The target is a plasmid stabilization protein, or possibly one domain of it.

Target sequence: MKIAVVNFSGNTGKTTLSDSLLSPRMGGVRFAVETINAGASDDAAEIERLKGRQFGELSEILMTEDNAVVDVGASNVEDFFKYMGQFAGSHEEFDYFLVPTVSEKKQQADTINTIKTLAALGVPRSRILVVFNKVEIDDADDLPHTFAALMGFHELEKKFTLKRDAVIYSNEVFERLRALKTSIAAVVQDTTDYREQLRAAQDDAAKEQAKRMISVQRLAKSAWQNLDQVYATLFGKGK

The starting binder, a 71-residue miniprotein: MIRQQLSSREQLEAAIRRRRLRPFVTRDGEYLLLREDPDGVLFYALRPVEEGGRTVYELEMRFVPRSELAR

The site includes a target strand running from Val29 to Glu34 and a neighbouring helix that carries Arg53, Gln54, Glu57 and Ile61. Structures and outcomes alike are computed, so each change's effect is inferred rather than measured. Every substitution is in the binder, and each variant is compared with the template, the best design so far.

## Position 5

Does p.Gln5Leu leave predicted binding unchanged? No, it goes up. This residue in the binder's first strand keeps its backbone hydrogen bond to target Arg30, and leucine adds side-chain packing, probably helped by the arginine's nonpolar stem. The variant becomes the template.

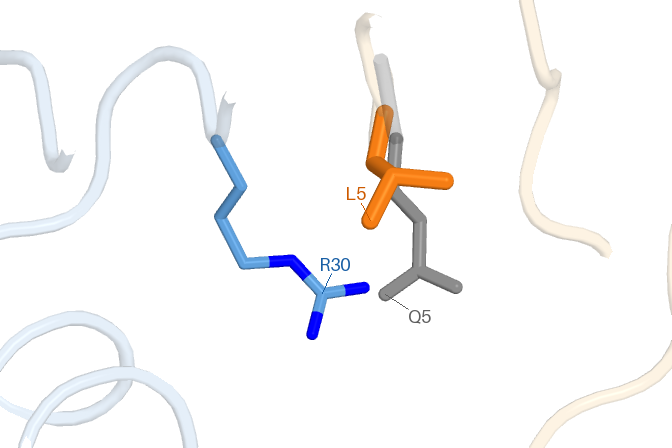
The p.Gln5Leu substitution beside target Arg30, with the old side chain gray, the new one orange and the target blue. Each close-up shows one of several predicted models, with close polar atoms joined by dashes; the text goes by what most predictions agree on, which may be fewer bonds.

## Position 56

Does p.Val56Tyr weaken the modelled interaction? Yes, it does. Valine, in the fifth strand, only grazes target Arg30, and tyrosine finds no lasting partner. Binder Glu51 also loses a salt bridge to Arg30, suggesting that the bulky ring disturbs its surroundings.

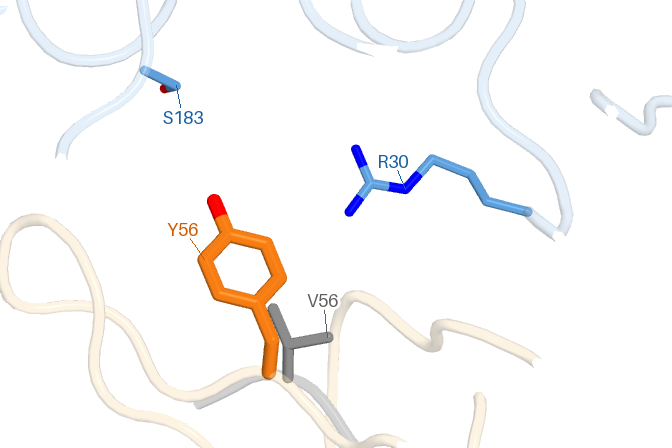
Target Arg30 and Ser183 near p.Val56Tyr.

## Position 3

Is p.Arg3Phe expected to harm binding? Yes, it is likely harmful. The backbone hydrogen bond to target Ala32 survives, but a salt bridge to target Glu34 gives way to packing. A neutral ring is presumably a poorer partner for that carboxylate.

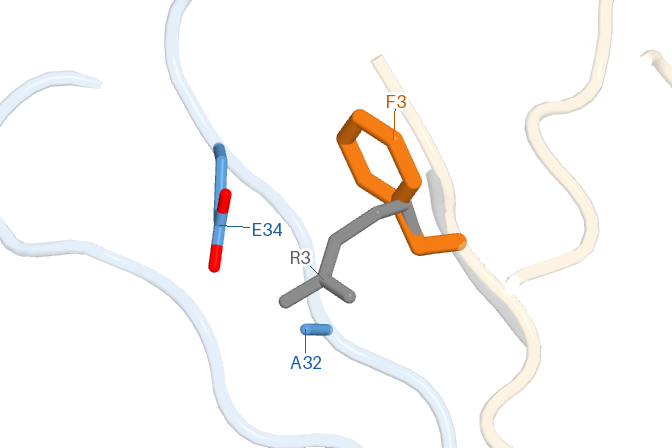
Target Ala32 and Glu34 near p.Arg3Phe.

## Position 51

Does p.Glu51Lys leave predicted binding unchanged? No, it goes down. Glutamate, in the fourth strand, pairs with target Arg30, whereas lysine merely brushes target Lys181. A positive charge probably sits badly near these basic residues.

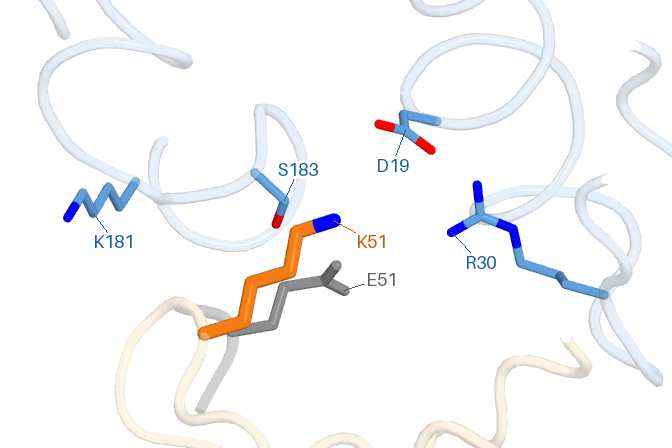
Target Asp19, Arg30, Lys181 and Ser183 around p.Glu51Lys.

## Positions 1 and 39

Does p.Met1Ser + p.Asp39Pro weaken the modelled interaction? Yes, severely, and no reliable bound arrangement emerges. In the template, Met1 pairs its backbone with target Glu34 and rests against target Ile36, while Asp39, in a loop, forms a salt bridge with target Arg53. Serine offers little nonpolar surface and proline constrains the backbone, so either could be responsible.

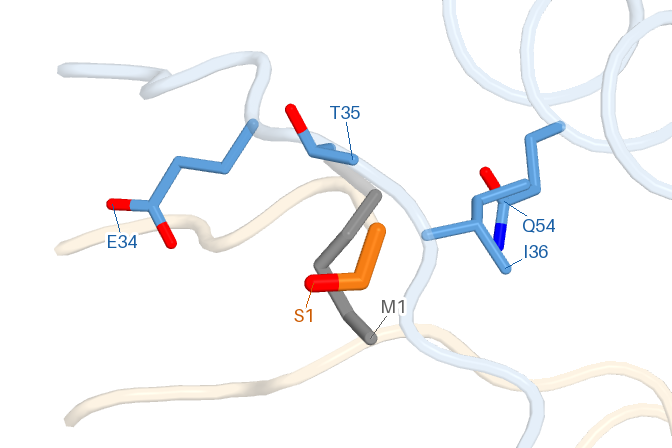
Target Glu34, Thr35, Ile36 and Gln54 around p.Met1Ser.

## Positions 4, 5, 15 and 42

Is p.Gln4Ile + p.Leu5Phe + p.Ala15His + p.Leu42Phe expected to harm binding? No, it is likely beneficial. Ile4 keeps contact with target Phe31 but leaves Val29, and Phe5 extends from target Arg30 to Ala32. His15, in the first helix, lightly meets target Ile61 and Glu65, while Phe42 lies against target Leu50 and Arg53, where leucine only skimmed the arginine.

Broader packing may explain the gain, though no single substitution can be credited. All four enter the template.

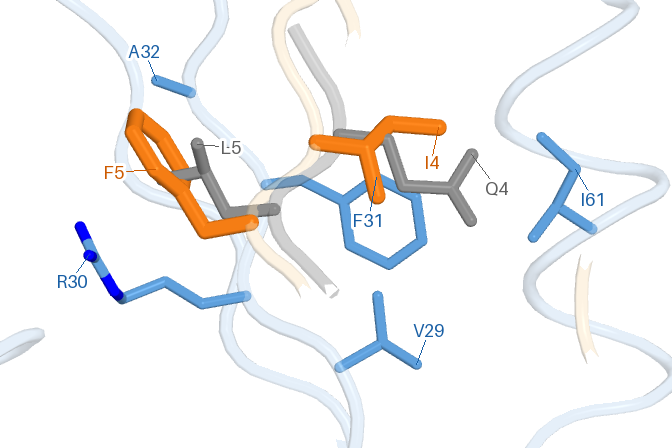
Target Val29, Arg30, Phe31, Ala32 and Ile61 around p.Gln4Ile + p.Leu5Phe.

## Position 63

Does p.Phe63Trp leave predicted binding unchanged? Yes, essentially. The larger ring in the fifth strand keeps its contact with target Leu50 and also reaches Arg53, without a clear benefit. The template retains phenylalanine.

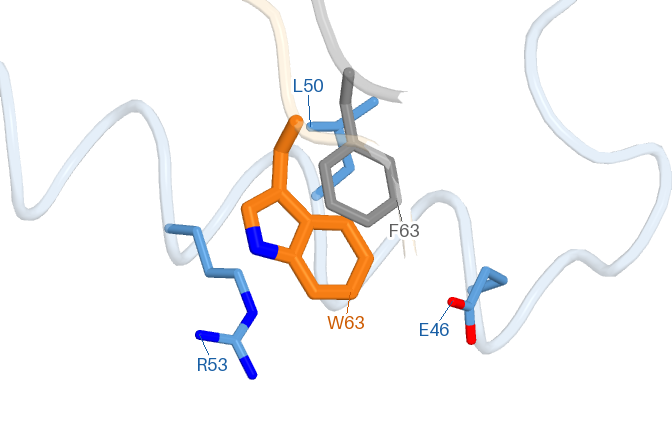
Target Glu46, Leu50 and Arg53 near p.Phe63Trp.

## Positions 1, 2, 39 and 51

Does p.Met1Arg + p.Ile2Glu + p.Asp39Arg + p.Glu51Asp weaken the modelled interaction? Yes, drastically, leaving no trustworthy placement of the binder. Charges replace Met1 and Ile2, which packed against target Ile36 and Leu58, respectively, among other residues. Arginine replaces an acidic partner of target Arg53, and the side chain resting on target Thr182 is shortened. Burial of charge and repulsion are both plausible causes, but cannot be separated.

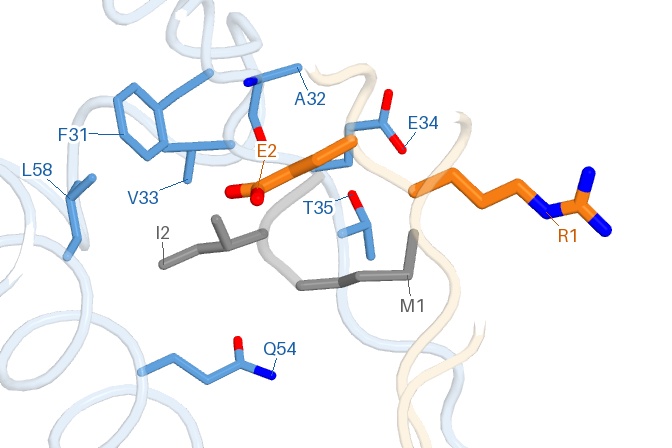
The p.Met1Arg + p.Ile2Glu substitutions laid onto the template's pose, near target Phe31, Glu34, Gln54 and Leu58.

## Position 39

Is p.Asp39Val expected to harm binding? No, it is likely neutral. Valine gives up the salt bridge and only grazes target Arg53, while binder Phe42 and Tyr44 gain contacts with target Glu57. Losing this bridge alone therefore seems insufficient to explain the earlier collapses. The template keeps aspartate.

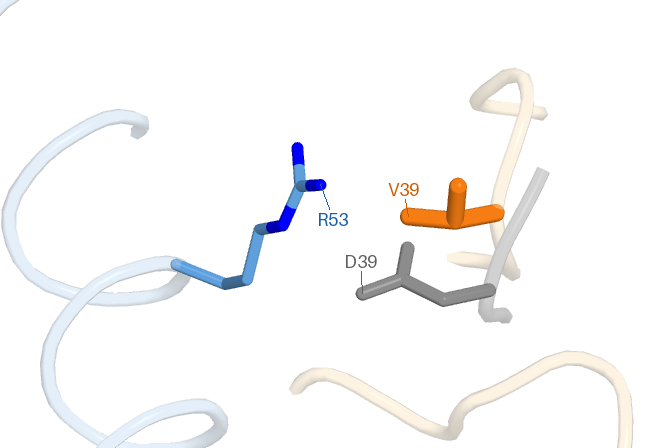
The p.Asp39Val substitution near target Arg53, with the old binder laid onto the new pose.

## Position 37

Does p.Asp37Glu leave predicted binding unchanged? No, it goes up. Both acids, in the third strand, form a salt bridge with target Arg53, but the longer glutamate may reach it more comfortably. Binder Phe42 and Tyr44 again engage target Glu57, although similar contacts brought no net gain in the preceding variant. Glu37 joins the template.

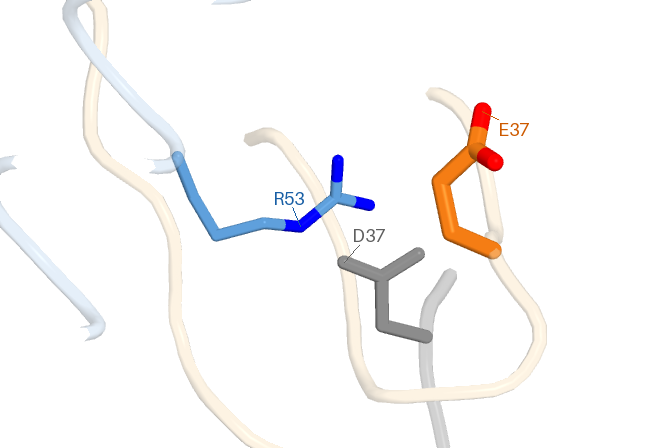
Target Arg53 beside p.Asp37Glu.

## Positions 37, 39, 61 and 68

Does p.Glu37Ser + p.Asp39Asn + p.Met61Ala + p.Glu68Ile weaken the modelled interaction? Yes, it does. Both salt bridges to target Arg53 disappear, as does one to Arg49, though Asn39 still leans on Arg53. Ala61 gives up most of methionine's packing against target Gln54 and Glu57. Ile68 removes an acid close to target Glu46, but any relief from repulsion appears outweighed by the combined losses.

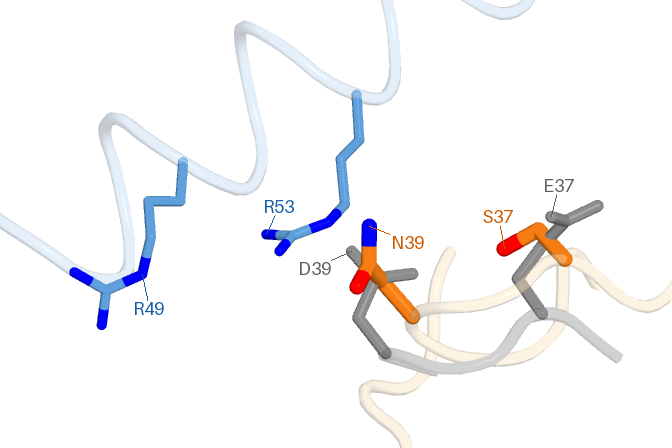
Target Arg49 and Arg53 near p.Glu37Ser + p.Asp39Asn.

## Position 31

Is p.Tyr31Glu expected to harm binding? No, it is likely beneficial. Neither side chain at this third-strand position makes lasting contact with the target. Elsewhere, binder Glu51 gains packing on target Thr182 and binder Tyr44 loses packing on target Glu57, which leaves the improvement without a clear explanation. Glu31 is carried forward.

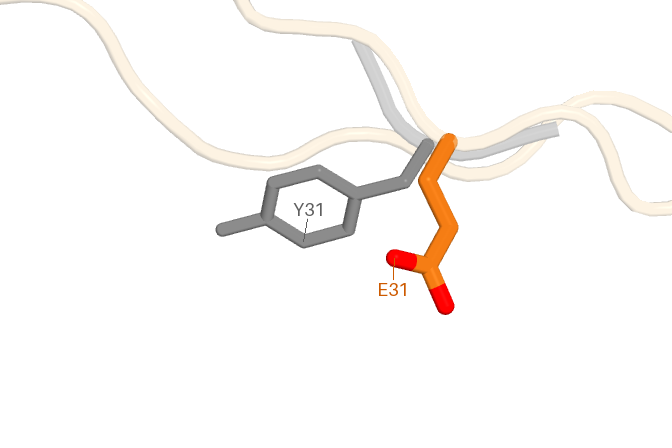
The p.Tyr31Glu substitution, with no target residue close enough to draw.

## Positions 3, 6, 35 and 68

Does p.Arg3Met + p.Leu6Phe + p.Arg35Asp + p.Glu68Arg leave predicted binding unchanged? No, it falls sharply. Met3 loses the salt bridge to target Glu34, and Phe6 has less contact than leucine with target Val29. Asp35 trades a bridge to target Glu57 for one to Arg53, while Arg68 gains one to target Glu46. New charge pairs evidently need not compensate for old ones. The loss at position 3 echoes p.Arg3Phe, but its share is unknown.

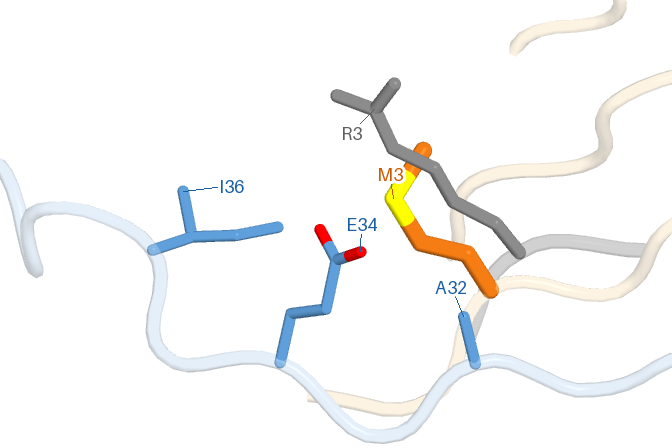
Target Ala32, Glu34 and Ile36 around p.Arg3Met.

## Position 7

Does p.Ser7Asn weaken the modelled interaction? No, it is essentially unaffected. In the loop after the first strand, serine has no steady partner and asparagine just brushes target Gly28, probably too lightly to matter. The template stays as it is.

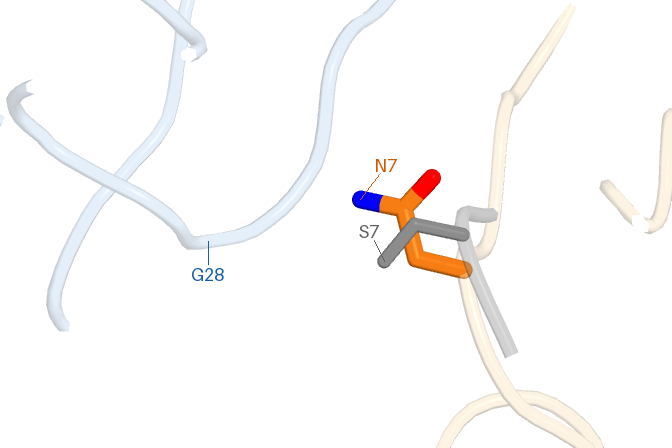
Target Gly28 near p.Ser7Asn.

## Positions 5, 6, 7 and 58

Is p.Phe5Leu + p.Leu6Phe + p.Ser7Asn + p.Glu58Arg expected to harm binding? No, it is likely beneficial. Leu5 keeps its hold on target Arg30 but leaves Ala32, and Phe6 now sits against target Val29, as leucine did. Asn7 skims target Gly28 and Arg30, while position 58 stays out of contact.

Binder Met1 and Ile2 pick up packing on target Ile36 and Leu50, respectively, and binder Glu51 regains its bridge to target Arg30. The gain may thus reflect better seating of the whole binder, and all four substitutions are kept.

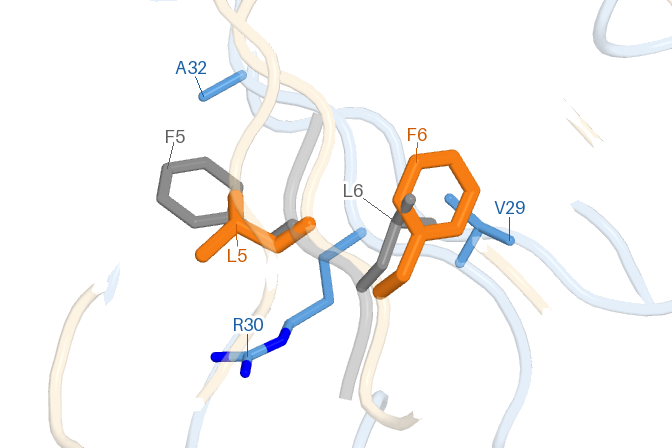
Target Val29, Arg30 and Ala32 around p.Phe5Leu + p.Leu6Phe.

## Positions 25 and 34

Does p.Val25Gly + p.Leu34Lys leave predicted binding unchanged? No, it goes up. These positions, in the second and third strands, have no steady target contact before or after. Binder Arg3 adds packing against target Glu34, but the contacts do not reveal why. Both substitutions enter the template.

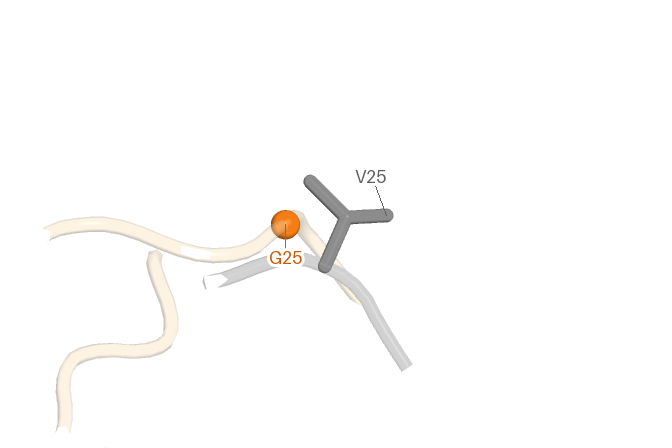
The p.Val25Gly substitution, with no target residue within drawing range.

## Positions 5, 18, 46 and 60

Does p.Leu5Tyr + p.Arg18Ala + p.Leu46Ala + p.Glu60Asp weaken the modelled interaction? No, it is essentially unaffected. Tyr5 meets target Arg30 much as leucine does, and positions 46 and 60 remain out of contact. Ala18 loses a salt bridge to target Glu65, which suggests that the bridge is dispensable, unless another substitution compensates. The template is retained.

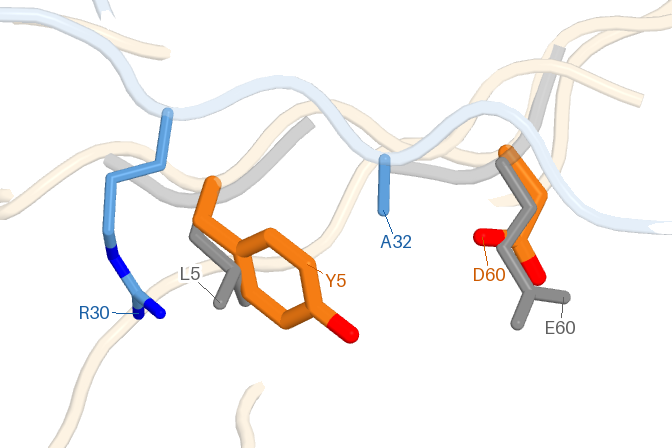
Target Arg30 and Ala32 in a view of p.Leu5Tyr + p.Glu60Asp.

## The resulting design

The best design overall is the template formed by adding p.Val25Gly + p.Leu34Lys. Its predicted binding is far better than the starting binder's, and its interface is modelled with confidence.

Its sequence: MIRILFNSREQLEAHIRRRRLRPFGTRDGEELLKREEPDGVFFYALRPVEEGGRTVYRLEMRFVPRSELAR

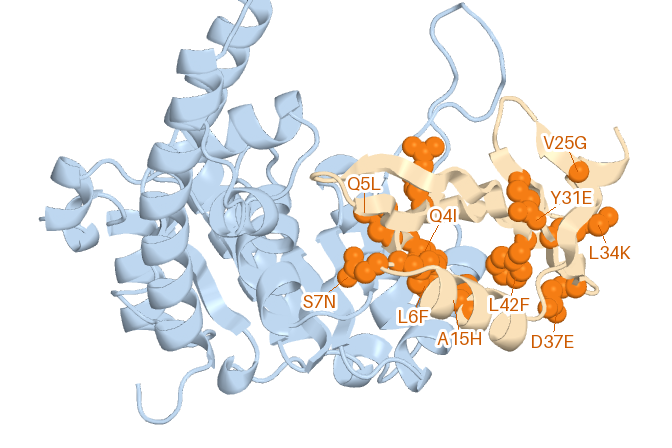
The whole final complex, with the target pale blue, the binder pale orange and side chains that differ from the start as orange spheres.

The predictions favor a binder whose first strand pairs its backbone, through positions 1, 3 and 5, with target Glu34, Ala32 and Arg30. They favor nonpolar side chains at 1, 2, 4 and 6, against target Ile36, Leu58, Phe31 and Val29, respectively. Arginine suits position 3, facing target Glu34, and leucine or an aromatic ring suits position 5.

Along the target helix, the favored design sets Glu37 against target Arg53 and Arg19 and Arg35 against target Glu57, with packing from binder Phe42, Met61 and Phe63. Binder Glu51 complements target Arg30. Several of these preferences rest only on grouped substitutions or modelled contacts, and the salt bridges from positions 18 and 39 look less important.

The predictions argue against removing the positive charge at 3, reversing the charge at 51 or placing tyrosine at 56. Less certainly, they also argue against small polar or charged replacements at 1 and 2, and against stripping the acids at 37 and 39 together.